The target is an acyl carrier protein from Morganellaceae.

Target sequence: MSNILMKIRAFVIDDILKGNDSDISDDLNLGESGVLSSLAIMRLVSFVEDEFDILVGVSDPRTRFTTIREIERYVEEKLSGVKE

Starting minibinder sequence: STEGQVEALRGRLERIVAFYRKLEPKDMSAAIQGRLIQDFLSLRFSLRKLEFEVMASGALTEAEKAGYKAQIEDLLNQLQEVLLEVEAKIAASN

Co-folded model of the target and the binder:
């Protein structure tokens, strides 16, 4: 659980922020704050799918990739596999 | 058929590649960027969904699964390369 959050946070800090602002809040809205450009979303989707071996729905980034914490919750839901 | 599905997605990738590679930095409007995001997310989803279905198939041999997975991964890599090229054009247009 915390391992998933740490990996997502690291990607956002290292890849998107280029190592800047390591004190970013897990609850900061990434789109509204300007941290996550529309194009950076595509890299984030690729990272999440590849790192956690999950399938991200086409419309899901718009509603679920809002904060680091929400992305972690989304990944946990996908990994729990309640539906087949 | 699985082969037919892979070839259909290859065709979609080729059309996307042809469209975006012809664009110059001056062509990278907000509308074109919005189209790129939709094209990427839609095609990536379709490729990944097929990959999951291939690996879960009861009808394919292990050799067939490996072959189709390799083809799908190659298409995913090509899609990623186009994204990087277009990101560079967007950066140059700013």
């Amino acid at each position: 659980m915390s391992n998933i959050l740490m990996k997502i946070r690291a990607f956002v800090i290292d890849d998107i922020l280029k190592g800047n602002d390591s004190d970013i809040s897990d609850d900061l809205n990434l789109g509204e704050s300007g941290v996550l450009s529309s194009l950076a979303i595509m890299r984030l989707v690729s990272f999440v799918e590849d790192e956690f071996d999950i399938l991200v729905g086409v419309s899901d980034p718009r509603t679920r990739f809002t904060t680091i914490r929400e992305i972690e919750r989304y990944v946990e839901e996908k990994l729990s596999g309640v539906k087949e | 058929s699985t082969e037919g599905q892979v070839e259909a997605l290859r065709g979609r990738l080729e059309r996307i590649v042809a469209f975006y590679r012809k664009l110059e930095p001056k062509d990278m409007s907000a509308a074109i960027q919005g189209r790129l995001i939709q094209d990427f997310l839609s095609l990536r989803f379709s490729l990944r969904k097929l990959e999951f279905e291939v690996m879960a198939s009861g009808a394919l041999t292990e050799a067939e699964k490996a072959g189709y997975k390799a083809q799908i991964e190659d298409l995913l890599n090509q899609l990623q390369e186009v994204l990087l090229e277009v990101e560079a054009k967007i950066a140059a247009s700013n």

Nothing here was measured in a lab: every structure and every outcome is a computed prediction.

Binder F40, on helix 2, rests against the target's M42. Imagine a mutant that differs from the starting design only by F40I. How would its affinity compare?

Prediction: Lower affinity. The mutant cannot be placed reliably on the target, so there are no contacts to explain the loss, though a β-branched isoleucine may cover methionine less well than a flat ring. The starting sequence remains the working design.

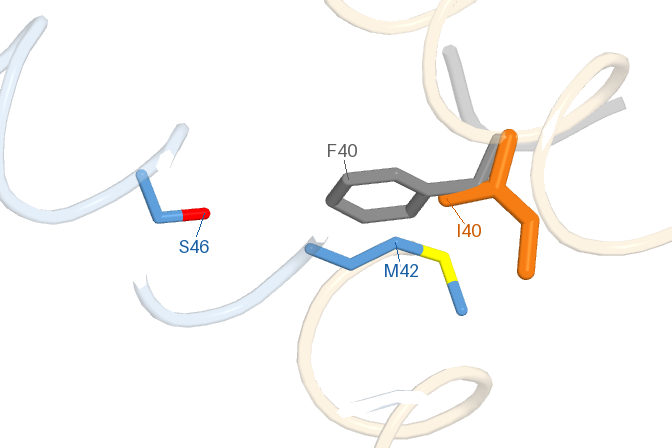
F40I near target M42 and S46, with the old side chain in gray, the new one in orange and target residues in blue. Dashes in these pictures mark polar contacts in a single prediction; a bond that most other predictions lack is treated as absent in the text.

Binder S42 only grazes target V58, and E73, on helix 3, has no steady partner. Is the S42T, E73R mutant expected to keep, gain or lose binding?

Prediction: Likely to gain binding. T42 settles against target V58, and R73 forms a salt bridge with target D50. The added methyl group, the charge reversal near an acidic patch, or both could be responsible. Both substitutions enter the working design.

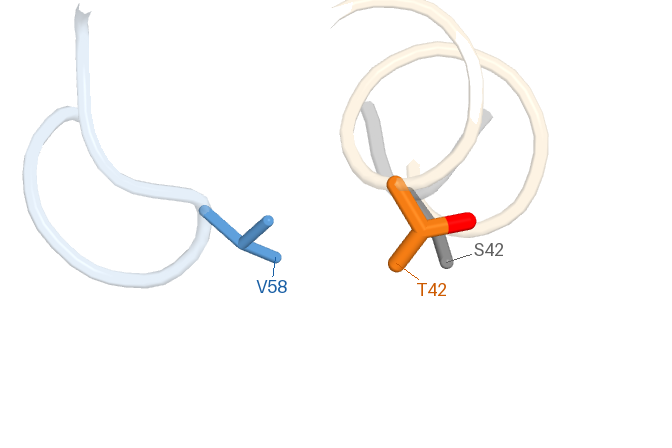
S42T beside target V58.

Binder L41 touches target V45, while R44 lies against S46 and E49 and forms salt bridges with E49 and D50. Is L41E with R44M an improvement on the working design?

Prediction: No, a large step backward. E41 meets target M42 and pairs with R62, and M44 touches target M42, V45 and S46. The new salt bridge probably cannot repay the loss of the arginine's, and a carboxylate among nonpolar groups may add its own cost. Neither substitution is kept.

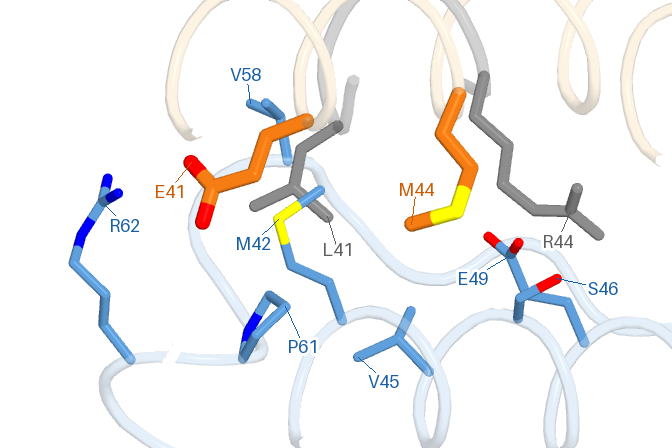
L41E and R44M among target M42, V45, S46, E49 and R62.

Binder F40 covers target M42, and binder T42 sits against target V58. What does F40L with T42I do to the strength of the complex?

Prediction: Weakens it greatly. No dependable bound structure emerges. Losing the ring at position 40 is again a plausible cause, but T42I may contribute. The working design is unchanged.

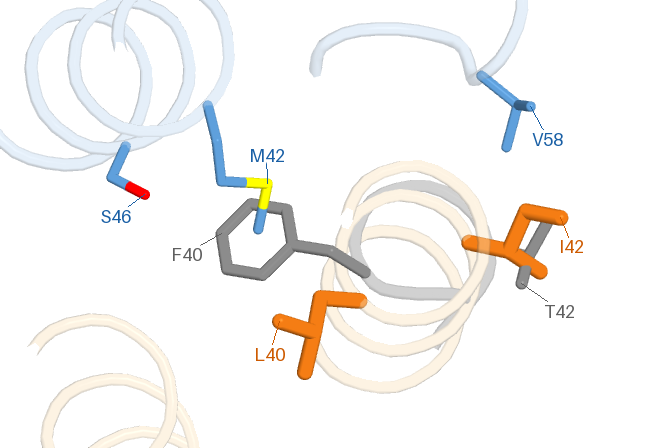
F40L and T42I with target M42, S46 and V58.

Binder R73 pairs with target D50, while A66 makes no lasting contact. How would affinity compare in a mutant carrying A66E and R73Q?

Prediction: Lower affinity. Neither new side chain holds on to the target. The missing salt bridge is the simplest explanation, although A66E also adds negative charge to a binder facing an acidic protein. A66 and R73 stay.

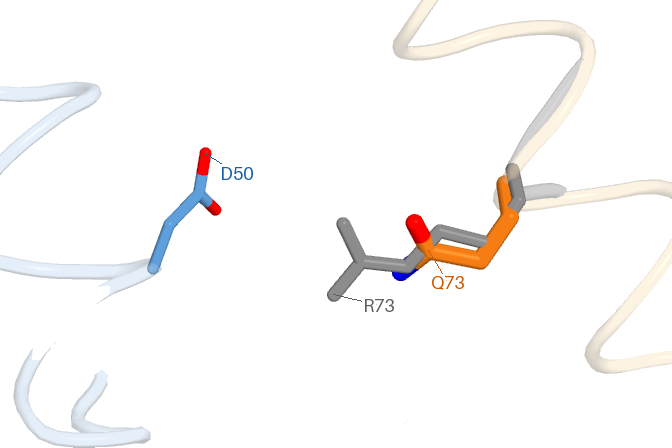
R73Q beside target D50.

Binder L41 contacts target V45, and binder F45 lies along the target loop at L55, V56, G57 and V58. Should the L41Y, F45Y mutant keep, gain or lose binding?

Prediction: Likely to lose binding. Y41 reaches target M42 and P61, and Y45 holds the loop except for V56. Binder R44 gains a hydrogen bond to the backbone of target S46. These largely nonpolar sites may accommodate hydroxyl groups poorly, or position 41 may lack room for a ring. Both substitutions are dropped.

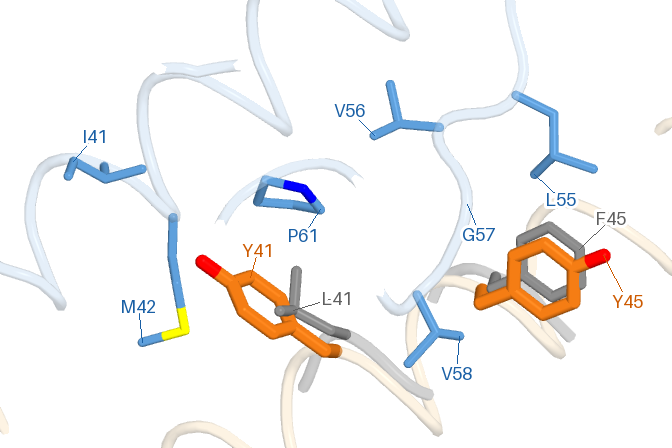
L41Y and F45Y with target M42, P61 and the stretch from L55 to V58.

Binder Q38 has no regular contact with the target, whereas F40 leans on target M42. Does Q38I with F40M improve on the working design?

Prediction: No, it is far worse. I38 finds no partner. M40 still touches target M42, but binder L36 and I37 lose that residue, and binder T42 leaves target V58. New contacts, including some with target L39, do not compensate. A flexible methionine may organize this patch less well than phenylalanine, though its effect is not isolated. Neither change is retained.

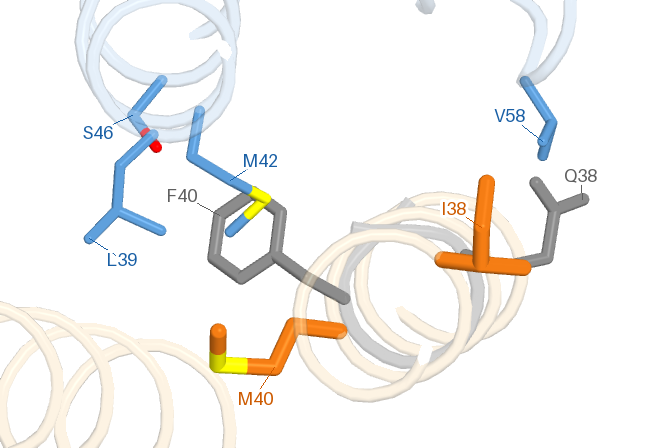
Q38I and F40M near target L39, M42, S46 and V58.

The ring of binder F45 spans the target loop from L55 to V58. What does F45V do to the strength of the complex?

Prediction: Weakens it greatly. The valine reaches only target V58. Binder K49 picks up target L55, but binder L41 and T42 lose their hold on target V45 and V58, respectively. Valine is hydrophobic yet apparently too small to cover the loop, so F45 stays.

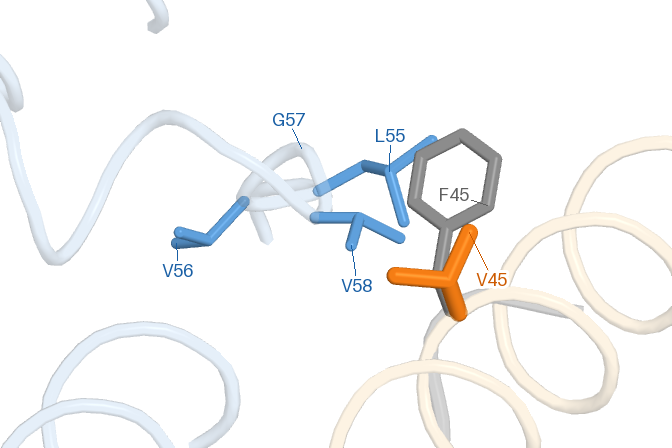
F45V against target L55, V56, G57 and V58.

Binder L41 touches target V45. Binder R48 forms salt bridges with target E49 and D53 and hydrogen bonds to the backbone of E49 and I54. How would affinity compare after L41N and R48Y?

Prediction: Much lower affinity. The modelled complex is too uncertain to read contacts from. Tyrosine cannot reproduce arginine's charged network, and asparagine gives up nonpolar surface, so either could be costly. Both are set aside.

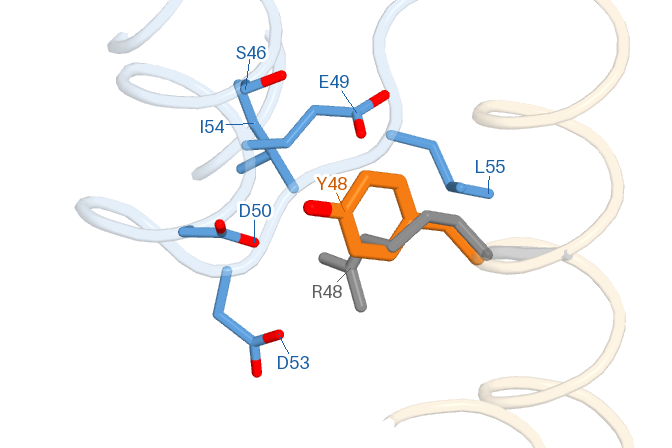
R48Y, laid onto the earlier design's pose, near target E49, D50, D53 and I54.

Binder Q33 brushes target L39, and R44 bridges to target E49 and D50 while touching S46. Is Q33S with R44N expected to keep, gain or lose binding?

Prediction: Likely to lose binding. S33 has no steady contact, and N44 offers only a hydrogen bond to target E49. Binder R48 picks up target D50 but releases the backbone of I54. A short, neutral amide is probably a poor stand-in for arginine here, although Q33S may share the blame. The working design stands.

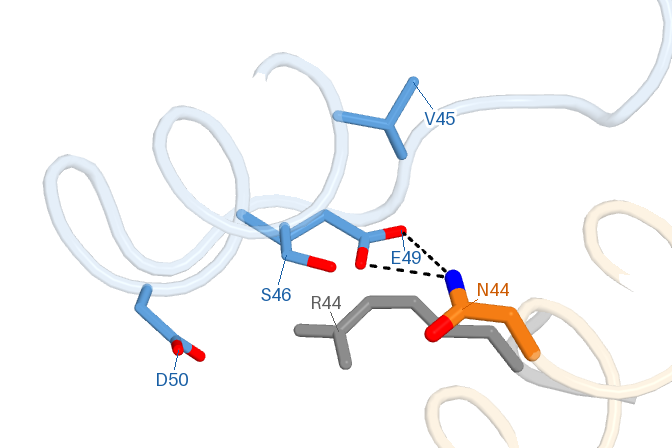
R44N with target V45, S46, E49 and D50.

Binder I90, near the end of helix 3, rests on target L39. Is I90V an improvement?

Prediction: Yes, an improvement. V90 itself only skims target L39, but binder I37 and L83 now reach it. Binder L41 shifts from target V45 to M42, while binder L36 loses target M42 and F45 loses target V56. The smaller side chain may let the helices settle more favorably, though these exchanges do not clearly explain the gain. I90V joins the working design.

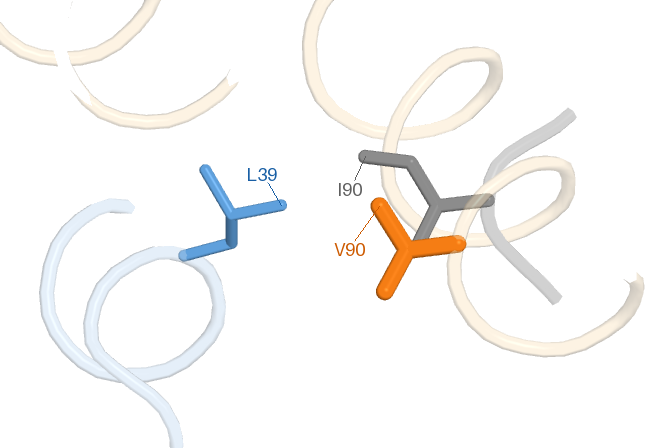
I90V beside target L39.

Binder I37 now touches target S38, L39 and M42, and binder Q80 hydrogen bonds to target S46. What does I37F with Q80R do to the strength of the complex?

Prediction: Weakens it. F37 contacts target S38, I41, M42 and R62 but leaves L39, and R80 has no stable partner. The ring's wider reach seems not to make up for the lost hydrogen bond and L39 contact. Neither substitution is carried forward.

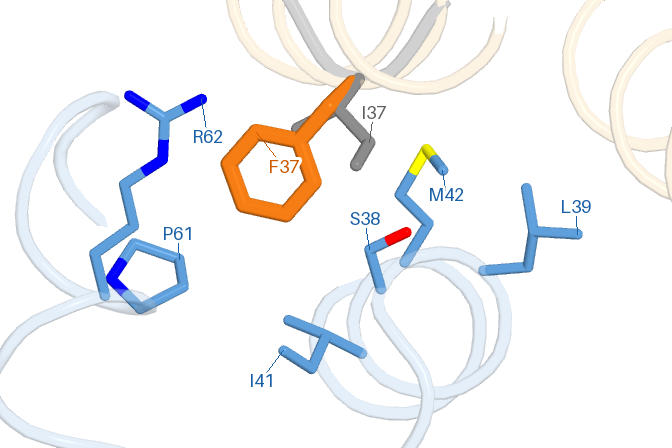
I37F among target S38, L39, I41, M42 and R62.

Binder L83 nestles among target L39, M42 and R43. Imagine a mutant that differs only by L83F. How would its affinity compare?

Prediction: Lower affinity. F83 touches the same residues, so its own contacts do not explain the result. Binder L41 moves from target M42 back to V45, which hints that the extra bulk changes how the binder sits. L83 stays.

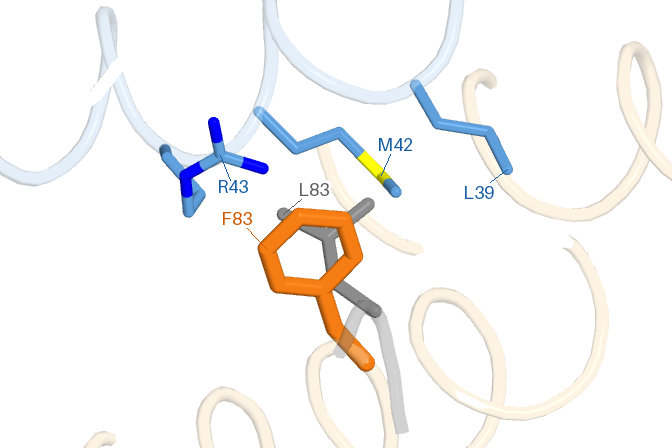
L83F with target L39, M42 and R43.

Binder E87 lies against target L39 and R43 and forms a salt bridge with the latter. Should E87Q keep, gain or lose binding?

Prediction: Likely to lose a great deal. Q87 keeps both neighbors, but a hydrogen bond replaces the salt bridge, and binder I37 and L83 slip off target L39. Since glutamine and glutamate are nearly the same shape, the negative charge is very likely what matters. E87 is retained.

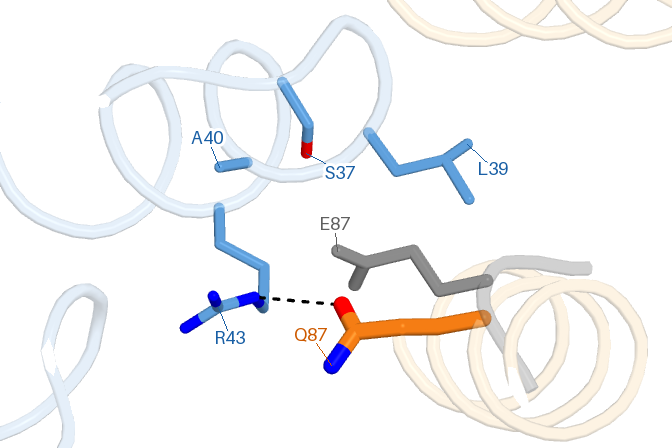
E87Q near target L39, A40 and R43.

Binder F40 sits on target M42, and binder R44 pairs with target E49 and D50. Does F40S with R44D improve on the working design?

Prediction: No, a large step backward. The mutant finds no convincing placement, leaving only chemistry to reason from. Serine removes the hydrophobic cover, and aspartate would put a negative charge opposite the target's carboxylates. Both are discarded.

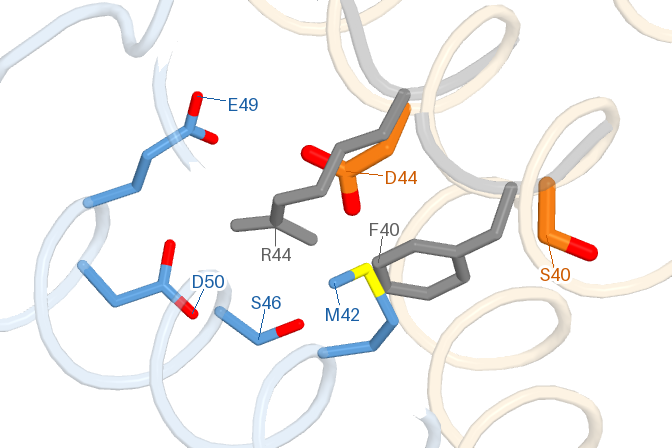
F40S and R44D, laid onto the earlier design's pose, with target M42, S46, E49 and D50.

Binder F52 leans against I54 in the target loop. What does F52E do to the strength of the complex?

Prediction: Weakens it. E52 makes only glancing contact with target L55, and binder L41 trades target M42 and P61 for V45. A carboxylate probably suits neither the nonpolar loop residues nor the nearby target D53. F52 remains.

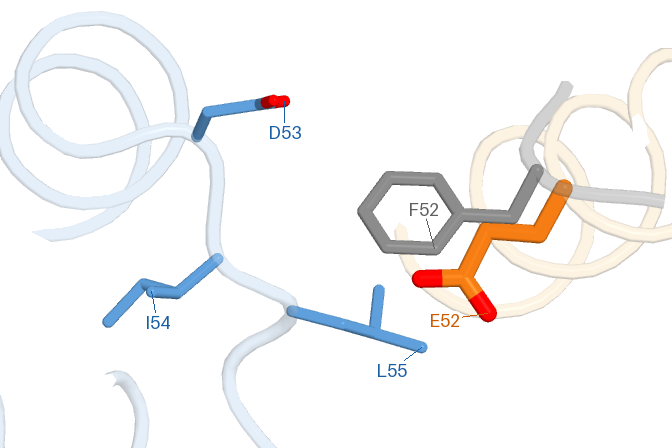
F52E beside target D53, I54 and L55.

Binder L36 just reaches target L39, and binder L41 contacts target M42 and P61. How would affinity compare with L36F and L41I?

Prediction: Higher affinity. F36 rests against target L39, as binder V86 and V90 now do, and binder I41 adds target V58 while keeping M42 and P61. Fuller nonpolar packing is the likely reason, though the credit cannot be divided. Both substitutions enter the working design.

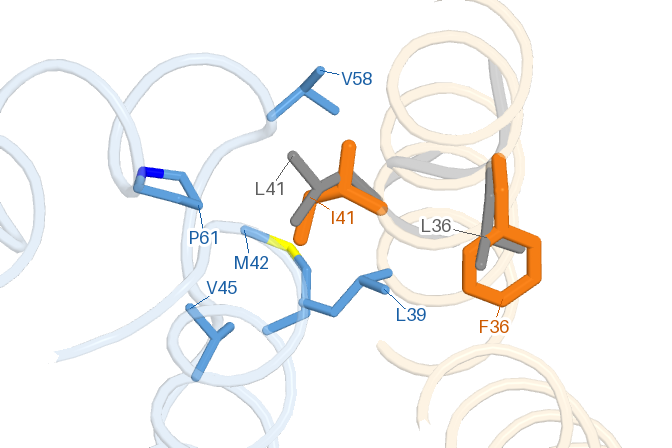
L36F and L41I among target L39, M42, V58 and P61.

Binder T42 touches target V58, and binder V86 touches target L39. Is the T42W, V86M mutant expected to keep, gain or lose binding?

Prediction: Likely to keep it, roughly unchanged. W42 has no consistent contact, and M86 only grazes target L39. Both positions may be peripheral, unless opposing effects cancel. With no clear gain, the working design stays as it is.

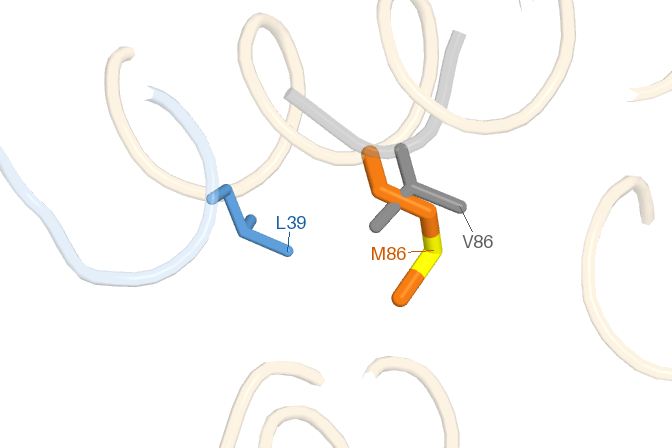
V86M beside target L39.

The best design overall carries L36F, L41I, S42T, E73R and I90V. It has a confidently modelled interface and is predicted to bind far better than the starting design.

Final sequence: STEGQVEALRGRLERIVAFYRKLEPKDMSAAIQGRFIQDFITLRFSLRKLEFEVMASGALTEAEKAGYKAQIRDLLNQLQEVLLEVEAKVAASN

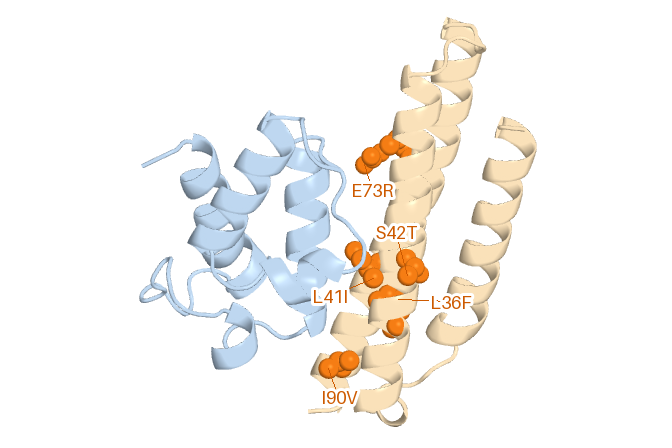
The final complex, with the target in pale blue, the binder in pale orange and side chains that differ from the start as orange spheres.

The predictions favor a binder that covers two nonpolar patches and matches the charges beside them. Around target L39 and M42, they favor phenylalanine at binder position 40, supported by I37, L83 and a small valine at 90. The pair F36 and I41 extends this packing, with I41 reaching target V58 and P61. The target loop from I54 to V58 is best served by broad aromatic side chains, binder F45 and F52.

For charge, the predictions favor arginines at binder positions 44, 48 and 73, facing target E49, D50 and D53, although each was changed only alongside another position. The cleanest evidence is for binder E87 opposite target R43, where even a neutral residue of the same shape fares much worse.

The changes to avoid, on these predictions, are removing the rings at binder positions 40, 45 and 52, neutralizing or reversing the paired charges, and enlarging L83 to phenylalanine. Mutants with polar residues at 41, or with I37F and Q80R together, are also disfavored, though the individual causes there are less certain.